# Antibody Fv variants against an SCP2 domain-containing protein

The target was an SCP2 domain-containing protein from Candidatus Marsarchaeota group 2.

Target sequence: MAVFPSPEWLDNYVEALNSDPEFSRSTKGWVWVILFIVEEDGSKHSPGFLIEIADGVCRGHKYYVDAGSVNSPYRIWGPRQAWLDLIQGRIDPTKALGQGRIHVSANQATLGRFVETAKTLLSCLAAVQSDT

Starting Fv, numbered sequentially along each chain: VH: QLQLQESGPGLVKPSETLTLTCTVSGGSISRALDFWVWIRQPPGKGLEWIGHIHYRGNTRYNPSLKSRVTVSVDTSKNQFSLKLNSVAATDTALYYCARERSTSDLDGMNIWGQGTLVTVSS VL: QSALTQPASVSGSPGQSITISCTGTSSDIGGTDYVSWYQQHPGKAPELMIYKVSNRPSGVSDRFSGSKSGNTASLTISGLQAEDEADYYCSSLKGATVTVFGGGTKLTVL

Predicted structure:
Amino acid sequence: MAVFPSPEWLDNYVEALNSDPEFSRSTKGWVWVILFIVEEDGSKHSPGFLIEIADGVCRGHKYYVDAGSVNSPYRIWGPRQAWLDLIQGRIDPTKALGQGRIHVSANQATLGRFVETAKTLLSCLAAVQSDT
Amino acid sequence: QLQLQESGPGLVKPSETLTLTCTVSGGSISRALDFWVWIRQPPGKGLEWIGHIHYRGNTRYNPSLKSRVTVSVDTSKNQFSLKLNSVAATDTALYYCARERSTSDLDGMNIWGQGTLVTVSS
Amino acid sequence: QSALTQPASVSGSPGQSITISCTGTSSDIGGTDYVSWYQQHPGKAPELMIYKVSNRPSGVSDRFSGSKSGNTASLTISGLQAEDEADYYCSSLKGATVTVFGGGTKLTVL
Repeated sequence: MAVFPSPEWLDNYVEALNSDPEFSRSTKGWVWVILFIVEEDGSKHSPGFLIEIADGVCRGHKYYVDAGSVNSPYRIWGPRQAWLDLIQGRIDPTKALGQGRIHVSANQATLGRFVETAKTLLSCLAAVQSDT
Repeated sequence: QLQLQESGPGLVKPSETLTLTCTVSGGSISRALDFWVWIRQPPGKGLEWIGHIHYRGNTRYNPSLKSRVTVSVDTSKNQFSLKLNSVAATDTALYYCARERSTSDLDGMNIWGQGTLVTVSS
Repeated sequence: QSALTQPASVSGSPGQSITISCTGTSSDIGGTDYVSWYQQHPGKAPELMIYKVSNRPSGVSDRFSGSKSGNTASLTISGLQAEDEADYYCSSLKGATVTVFGGGTKLTVL
């Protein structure tokens, strides 16, 4: 069990993604470079992590103490509590997005596809044993 | 300790298909953070990435070889394989298999086989 | 085959520092942190020396260091020793999809 968020937690999250047939199926044929941002109250910096997906598998990931220093056209972000609720299964991805607790950013041409990819990624959070 | 061993013919005739197998011992091929890689090195020349496979079957290939290459995995035998079609003299090389691991504290091809020389000659 | 450019050879004397460059583009070196360096002694398989630009795997001497600026990655070897004489390859993730190698650099210890 690893502390959310942390480098070890990120390893476990990518392990869950690469073990999930639905992740493989839904990301087949696509290349995504996605920045996740965990907003923290009272902190100078929000931690985050970058994942690189190619054709149904996550090939690379990196943890950042300061996600604000990272530029990516695809972003998923929201306050720490929203992430904890997803991890613990208290809210599903569609609700989190619809209630505005989690946000996505993408260019206009790919926004719809990215929202569907984001739902798949967020649904895998509950599979990661996390120390919160 | 995880070990990789290449096996296959040392001599292949032009226009035929080269098939190599990498046997993984001392650990499982079915690892979500691992990628199973083929690399080659022509005599006296540099390394060339051929492609990789994830244990779930996902592959990526070097664009210059993509039309001739297939990489496959057999998790029940703890093996993965390279097939290279329509070989020519320029495919003569030392062929390596490798384990690439992608974690927070290691990212790269950190375990390699010894390599097997394949000569393409009539 | 990669367009990552390395010098064909470099040389140094024992105890000195040397640097090997690896130049690519914004689609590989400039666009990713997944840059690695491999050492290959004659007749042996390559060995991973540096990953993610600047990190050393367990067991690799702290004499080996890596960095990146723009589209150029660098491997620096300090306190050069005879056993450092080898071929060195950089590699990078290109477009988040494939791995590419540099052409290799032969290091000679004089």

All structures and outcomes below were computed predictions, and real binding may differ.

## Round 1: heavy Ser102 to Thr and Ser104 to Thr

Both CDR-H3 serines became threonine. Heavy Ser102 had hydrogen-bonded to the backbone of target Arg59, while heavy Ser104 lay against target Pro7 and hydrogen-bonded to target Asp11.

The variant ranked far higher and became the template, the design on which further mutations were made. Heavy Thr104 kept its hydrogen bonds and added packing against target Asp11. Its extra methyl may have improved the fit, though neither mutation was tested alone. The bond from heavy position 102 disappeared, as did one between heavy Asn58 and target Ser24.

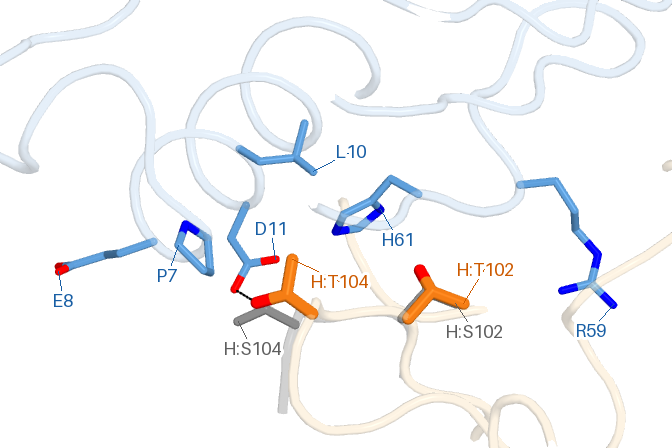
Heavy Ser102 to Thr and Ser104 to Thr (old gray, new orange), with target Pro7, Asp11 and Arg59 (blue). Throughout, dashed lines are the polar contacts of just the one model drawn; the text goes by what most predictions agree on, which may be fewer bonds.

## Round 2: heavy Tyr55 to Gln

Glutamine replaced a CDR-H2 tyrosine that only grazed target Asn18 and Ser19. The design ranked worse and was dropped. Heavy Gln55 brushed target Asn18 alone, and heavy Asn58 regained its bond to target Ser24, so the contacts offered no clear explanation.

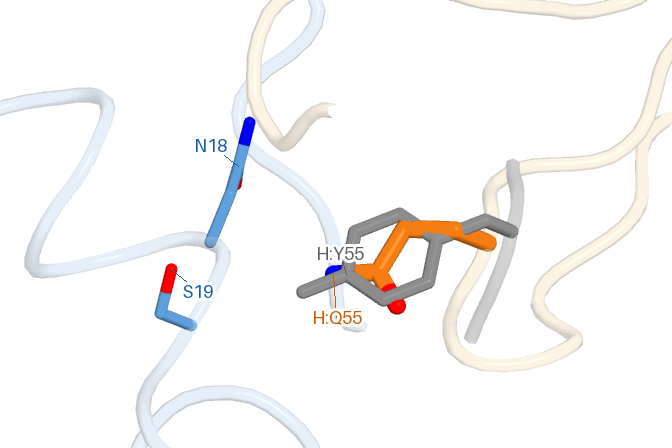
Heavy Tyr55 to Gln, beside target Asn18 and Ser19.

## Round 3: heavy Arg56 to Pro and Thr104 to Ser

Heavy Arg56 in CDR-H2, resting against target Pro21, became proline, and heavy Thr104, against target Pro7 and Asp11, returned to serine. The pair ranked far lower and was discarded. No reliable complex was predicted. Proline may have distorted CDR-H2, while serine lacked threonine's methyl for packing.

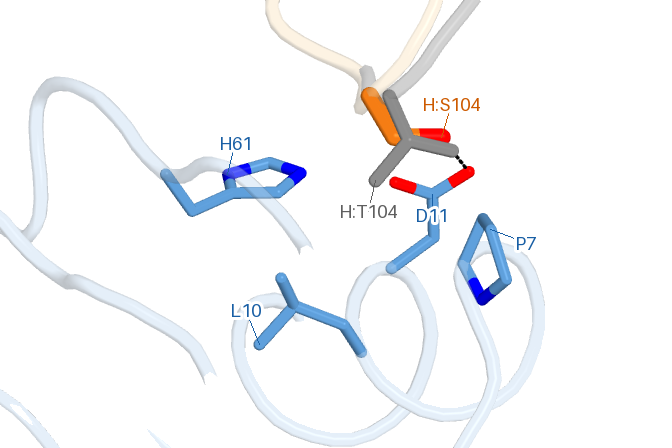
Heavy Thr104 to Ser, with target Pro7, Leu10 and Asp11.

## Round 4: heavy Arg56 to Asp and Thr104 to Asn

Aspartate replaced the arginine beside target Pro21, and asparagine the threonine bonded to target Asp11. This variant was expected to be a much weaker binder, so the template stood. Its placement was uncertain, and either the charge reversal or a poor fit of asparagine against the target helix could have been responsible.

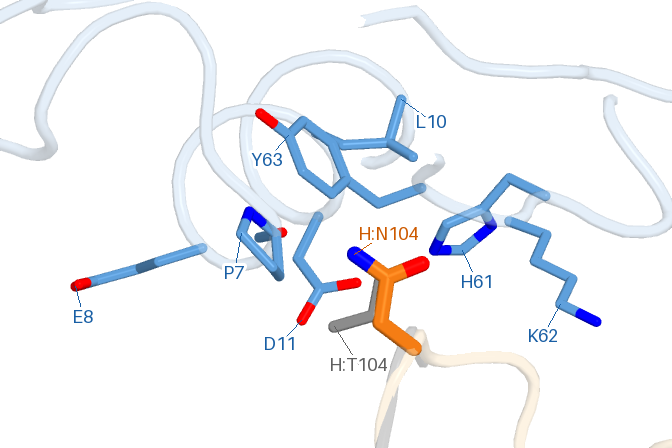
Heavy Thr104 to Asn, overlaid on the template pose near target Pro7 and Asp11.

## Round 5: heavy Asp34 to Ser and Arg60 to His

Heavy Asp34 in CDR-H1 had no persistent target contact, and heavy Arg60 in CDR-H2 just reached target Asp55. With serine and histidine in their places, the design ranked far worse and was set aside. No dependable binding geometry emerged. The sparse original contacts did not explain this, although the aspartate may have supported its own loop.

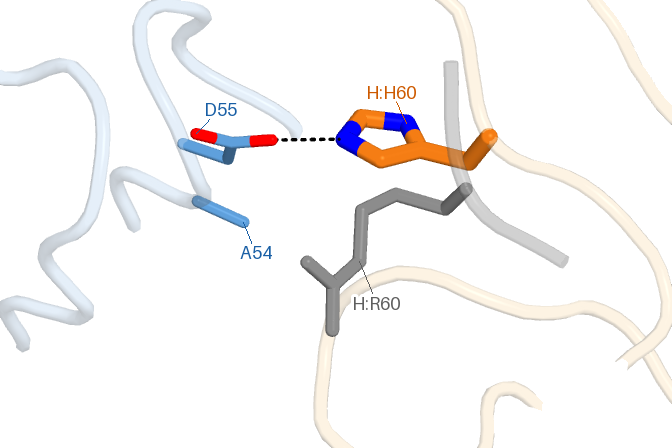
Heavy Arg60 to His, near target Ala54 and Asp55.

## Round 6: heavy Thr59 to Arg and Thr102 to Glu

Charged residues replaced heavy Thr59 in CDR-H2, which skimmed target Asp55, and heavy Thr102, which skimmed target Arg59 and His61. The result ranked far lower and was not kept. The Fv could not be placed confidently, perhaps because the longer side chains did not fit despite opposite charges nearby.

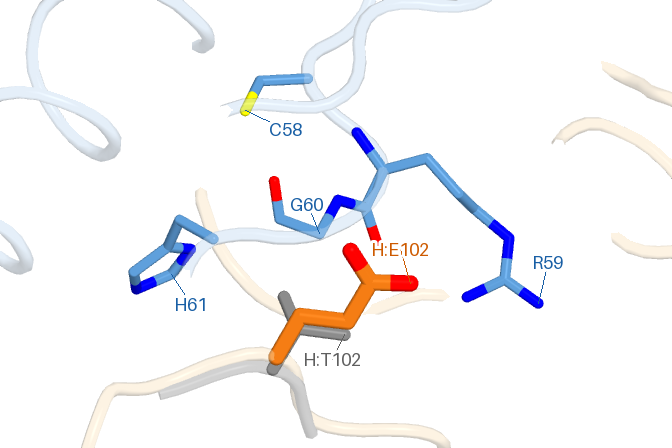
Heavy Thr102 to Glu, overlaid on the template pose near target Arg59 and His61.

## Round 7: heavy Phe35 to Tyr and Thr104 to Arg

Heavy Phe35 in CDR-H1, packed against target Val57 and Arg59, became tyrosine, and heavy Thr104, at target Pro7 and Asp11, became arginine. The variant ranked far worse, leaving the template unchanged. The prediction gave no convincing complex. An added hydroxyl, a much longer side chain or both may have crowded the interface.

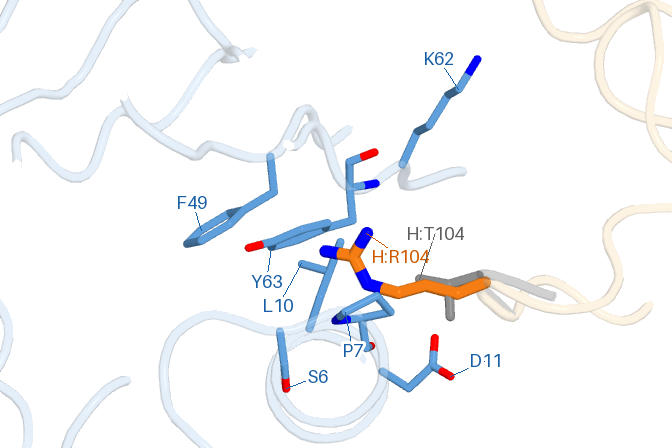
Heavy Thr104 to Arg, overlaid on the template pose near target Pro7, Asp11 and Tyr63.

## Round 8: heavy Arg60 to Gln

Heavy Arg60, in marginal contact with target Asp55, became glutamine. This design ranked better and became the template. Heavy Gln60 lightly touched target Ala54 and Asp55, while light Thr97 stopped packing against target Val31. A smaller, neutral residue may have suited this edge, but the contacts did not establish why.

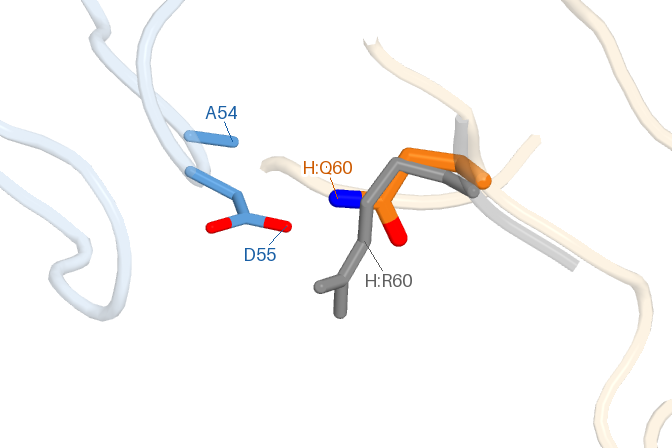
Heavy Arg60 to Gln, beside target Ala54 and Asp55.

## Round 9: light Thr97 to Tyr

Tyrosine replaced light Thr97 in CDR-L3, whose backbone hydrogen-bonded to target Arg59. The variant was expected to be a weaker binder and was dropped. The tyrosine packed against target Val31 but the backbone bond was lost, apparently an unfavorable exchange.

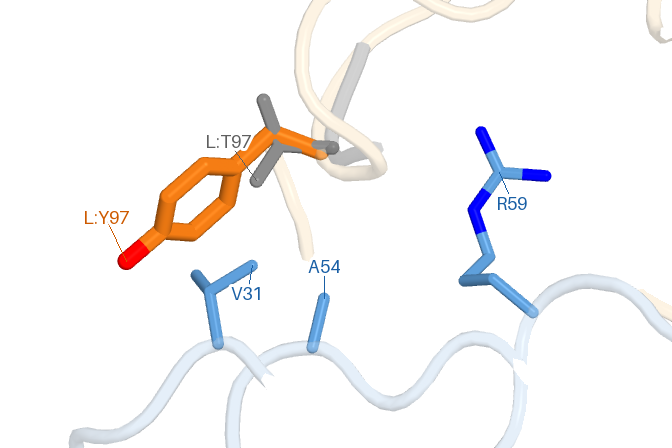
Light Thr97 to Tyr, with target Val31, Ala54 and Arg59.

## Round 10: heavy Phe35 to Leu and Asn58 to Leu, light Thr97 to Gln

Leucines replaced heavy Phe35, which lay against target Val57 and Arg59, and heavy Asn58 in CDR-H2, which touched target Val57 and hydrogen-bonded to the backbone of target Asp55. Light Thr97, bonded to target Arg59, became glutamine.

Together they ranked far lower, and none was retained. The binding mode was unresolved. Losing the aromatic ring or the amide's hydrogen bond could have mattered, but the effects were inseparable.

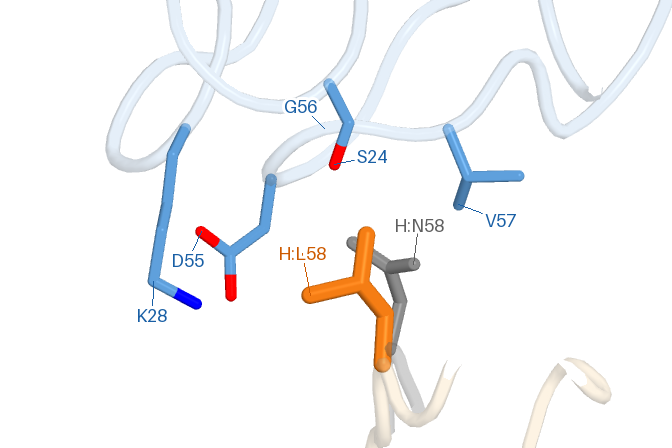
Heavy Asn58 to Leu, overlaid on the template pose near target Asp55 and Val57.

## Round 11: heavy Asp105 to Ser, light Ala96 to Leu

Heavy Asp105 in CDR-H3, which had no lasting target contact, became serine. Light Ala96 in CDR-L3, which grazed target Val31, Glu52, Ala54 and Arg59, became leucine.

Expected to be a stronger binder, this design became the template. Light Leu96 packed against target Glu52 and light Tyr34 gained a hydrogen bond to it, although light Thr97 and Thr99 lost theirs to target Arg59. Fuller packing, removal of a negative charge or both may have helped.

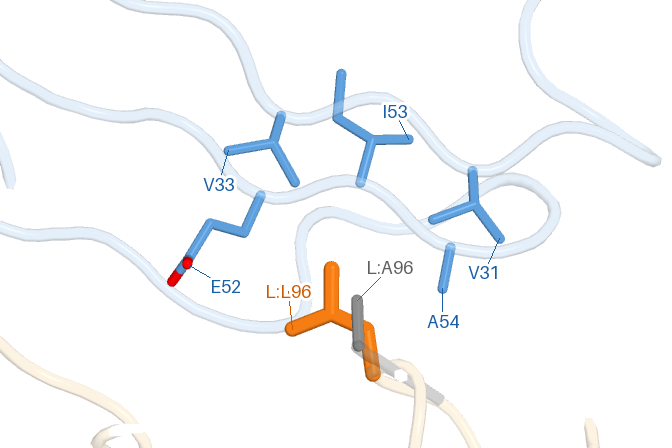
Light Ala96 to Leu, with target Val31, Glu52 and Ala54.

## Round 12: heavy Ala32 to Lys

Lysine replaced heavy Ala32 in CDR-H1, which sat against target Glu15 and Asn18 and bonded to the latter through its backbone. The mutation ranked far worse and was rejected. No trustworthy pose was found, suggesting that this close approach to the helix left too little room for lysine.

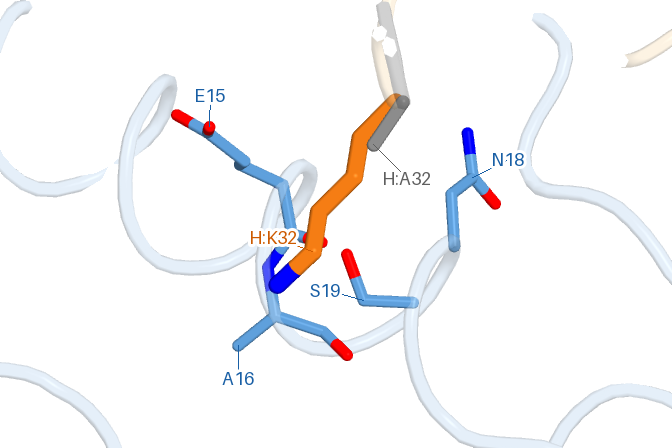
Heavy Ala32 to Lys, overlaid on the template pose near target Glu15 and Asn18.

## Round 13: heavy Arg56 to Pro

Heavy Arg56, now against target Ser19 and Pro21, became proline with no accompanying mutation. The design ranked far lower, and the template stayed. The complex was again poorly defined. Proline alone was thus enough, probably because it constrained the CDR-H2 backbone.

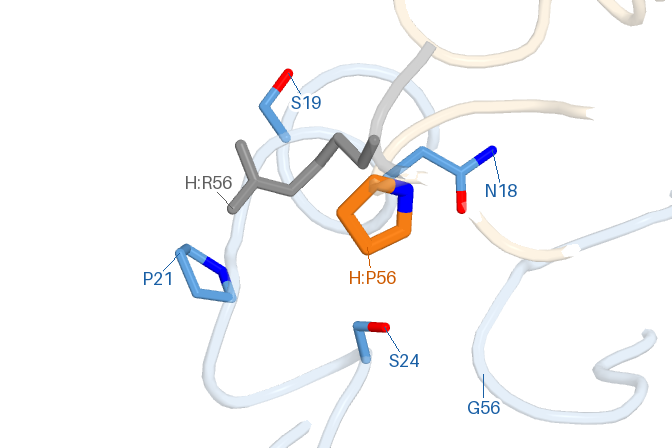
Heavy Arg56 to Pro, overlaid on the template pose near target Ser19 and Pro21.

## Round 14: heavy His54 to Val and Glu100 to Trp, light Tyr34 to Ile

All three positions received hydrophobic residues. Heavy His54 in CDR-H2 had touched target Asn18 and Val57, and heavy Glu100 in CDR-H3 had formed a salt bridge with target Arg59. Light Tyr34 in CDR-L1 had lain against target Glu52, Gly60 and Lys62, hydrogen-bonding to target Glu52 and the backbone of target His61.

The combination ranked far worse and was abandoned. No credible arrangement was predicted, plausibly because the replacements could not reproduce those polar interactions.

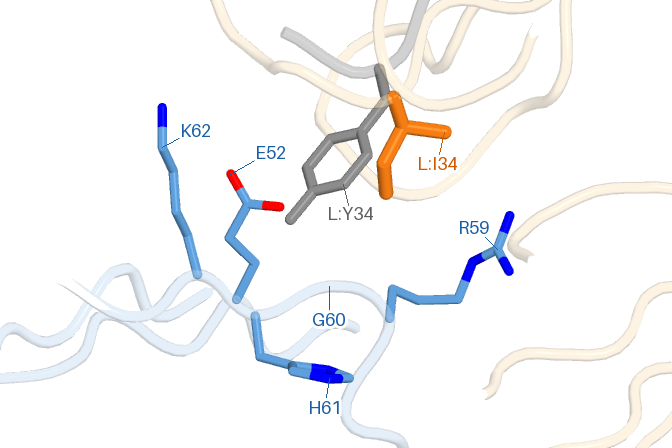
Light Tyr34 to Ile, with target Glu52, His61 and Lys62.

## Round 15: heavy Glu100 to Asp and Thr104 to Ser

Each side chain lost a carbon: heavy Glu100, paired with target Arg59, and heavy Thr104, packed against target Pro7, Leu10 and Asp11. The variant ranked lower and was not adopted. The salt bridge and hydrogen bonds survived, but heavy Ser104 packed only against target Pro7. This again suggested a role for threonine's methyl, though the shorter acid may have contributed.

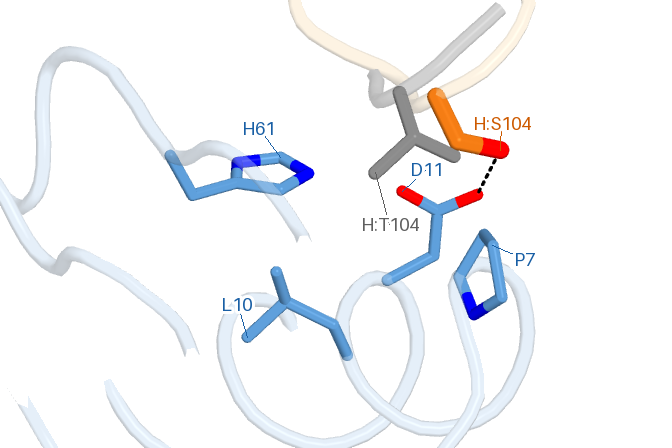
Heavy Thr104 to Ser, beside target Pro7, Leu10 and Asp11.

## Round 16: light Leu96 to His

Histidine replaced the leucine resting against target Glu52. The design ranked about the same, so leucine stayed. Light His96 hydrogen-bonded to target Glu52 and met target Val31 and Val33. Light Thr99 regained its bond to target Arg59, while light Tyr34 lost its bond to target Glu52. These changes may have cancelled out.

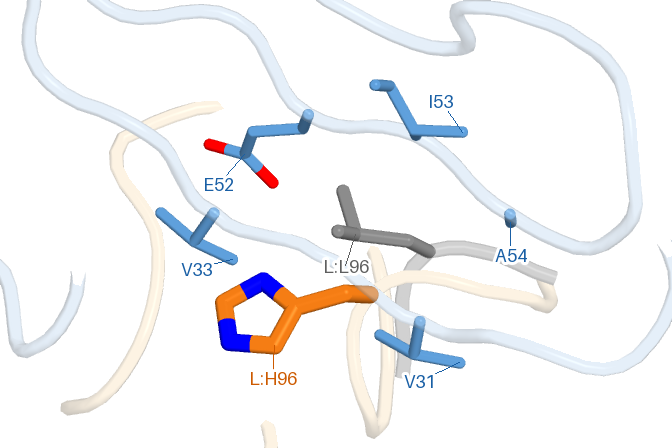
Light Leu96 to His, with target Val31, Val33 and Glu52.

## Round 17: heavy Arg31 to Ser, Arg56 to Asn and Asp107 to Asn

Three charged residues became neutral. Heavy Arg56 had leaned on target Ser19 and Pro21, whereas heavy Arg31 in CDR-H1 and Asp107 in CDR-H3 had no stable target contacts.

The variant ranked higher, and all three mutations were kept. Heavy Asn56 only brushed the target, but heavy Tyr55 gained a hydrogen bond to target Ser19 and heavy Thr103 settled against target Asp11. Light Tyr34 lost its packing with target Gly60. The loops may have seated better, though no single mutation could be credited.

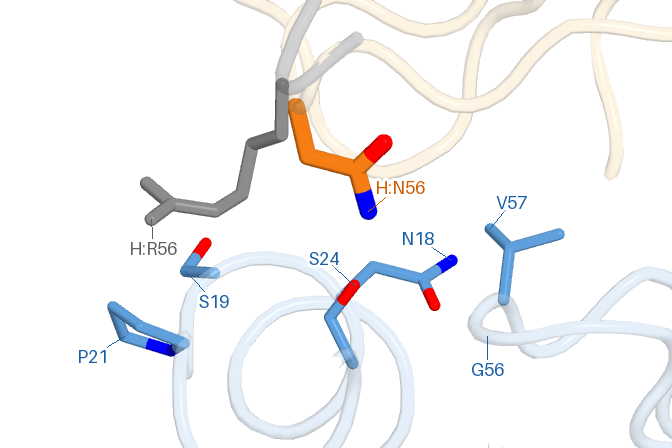
Heavy Arg56 to Asn, with target Asn18, Ser19, Pro21 and Ser24.

## The final design and what the predictions favored

The round 17 design was the best overall, ranking far higher than the start with a confidently predicted interface.

Final sequence: VH: QLQLQESGPGLVKPSETLTLTCTVSGGSISSALDFWVWIRQPPGKGLEWIGHIHYNGNTQYNPSLKSRVTVSVDTSKNQFSLKLNSVAATDTALYYCARERTTTSLNGMNIWGQGTLVTVSS VL: QSALTQPASVSGSPGQSITISCTGTSSDIGGTDYVSWYQQHPGKAPELMIYKVSNRPSGVSDRFSGSKSGNTASLTISGLQAEDEADYYCSSLKGLTVTVFGGGTKLTVL

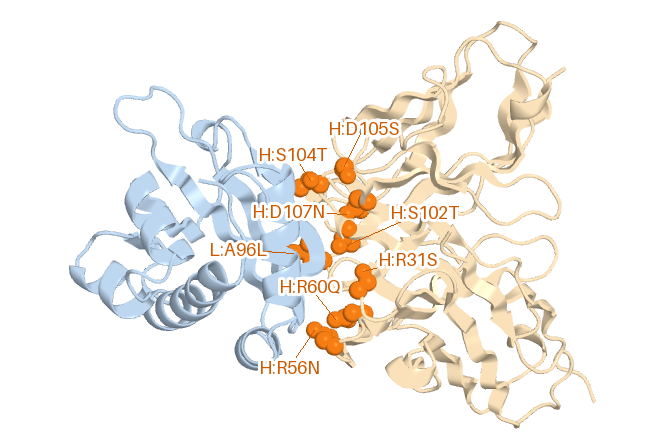
The final complex, with the target pale blue, the binder pale orange and side chains differing from the start as orange spheres.

Against the target's helices, the predictions favored compact side chains: alanine at heavy 32, beside target Glu15 and Asn18, and threonine at heavy 104, which both packed against and hydrogen-bonded to target Asp11.

Along the strands and adjoining loop, the best designs kept aromatic and polar partners: heavy Phe35, His54 and Asn58 around target Val57, heavy Glu100 opposite target Arg59, and light Asp33 and Tyr34 at target Lys62. Leucine or histidine at light 96 suited target Glu52. At the periphery, neutral polar residues were often favored, though only glutamine at heavy 60 improved the ranking in isolation.

The predictions disfavored lysine at heavy 32, glutamine at heavy 55, proline at heavy 56 and tyrosine at light 97. Combinations that replaced the central aromatic and polar contacts also ranked poorly.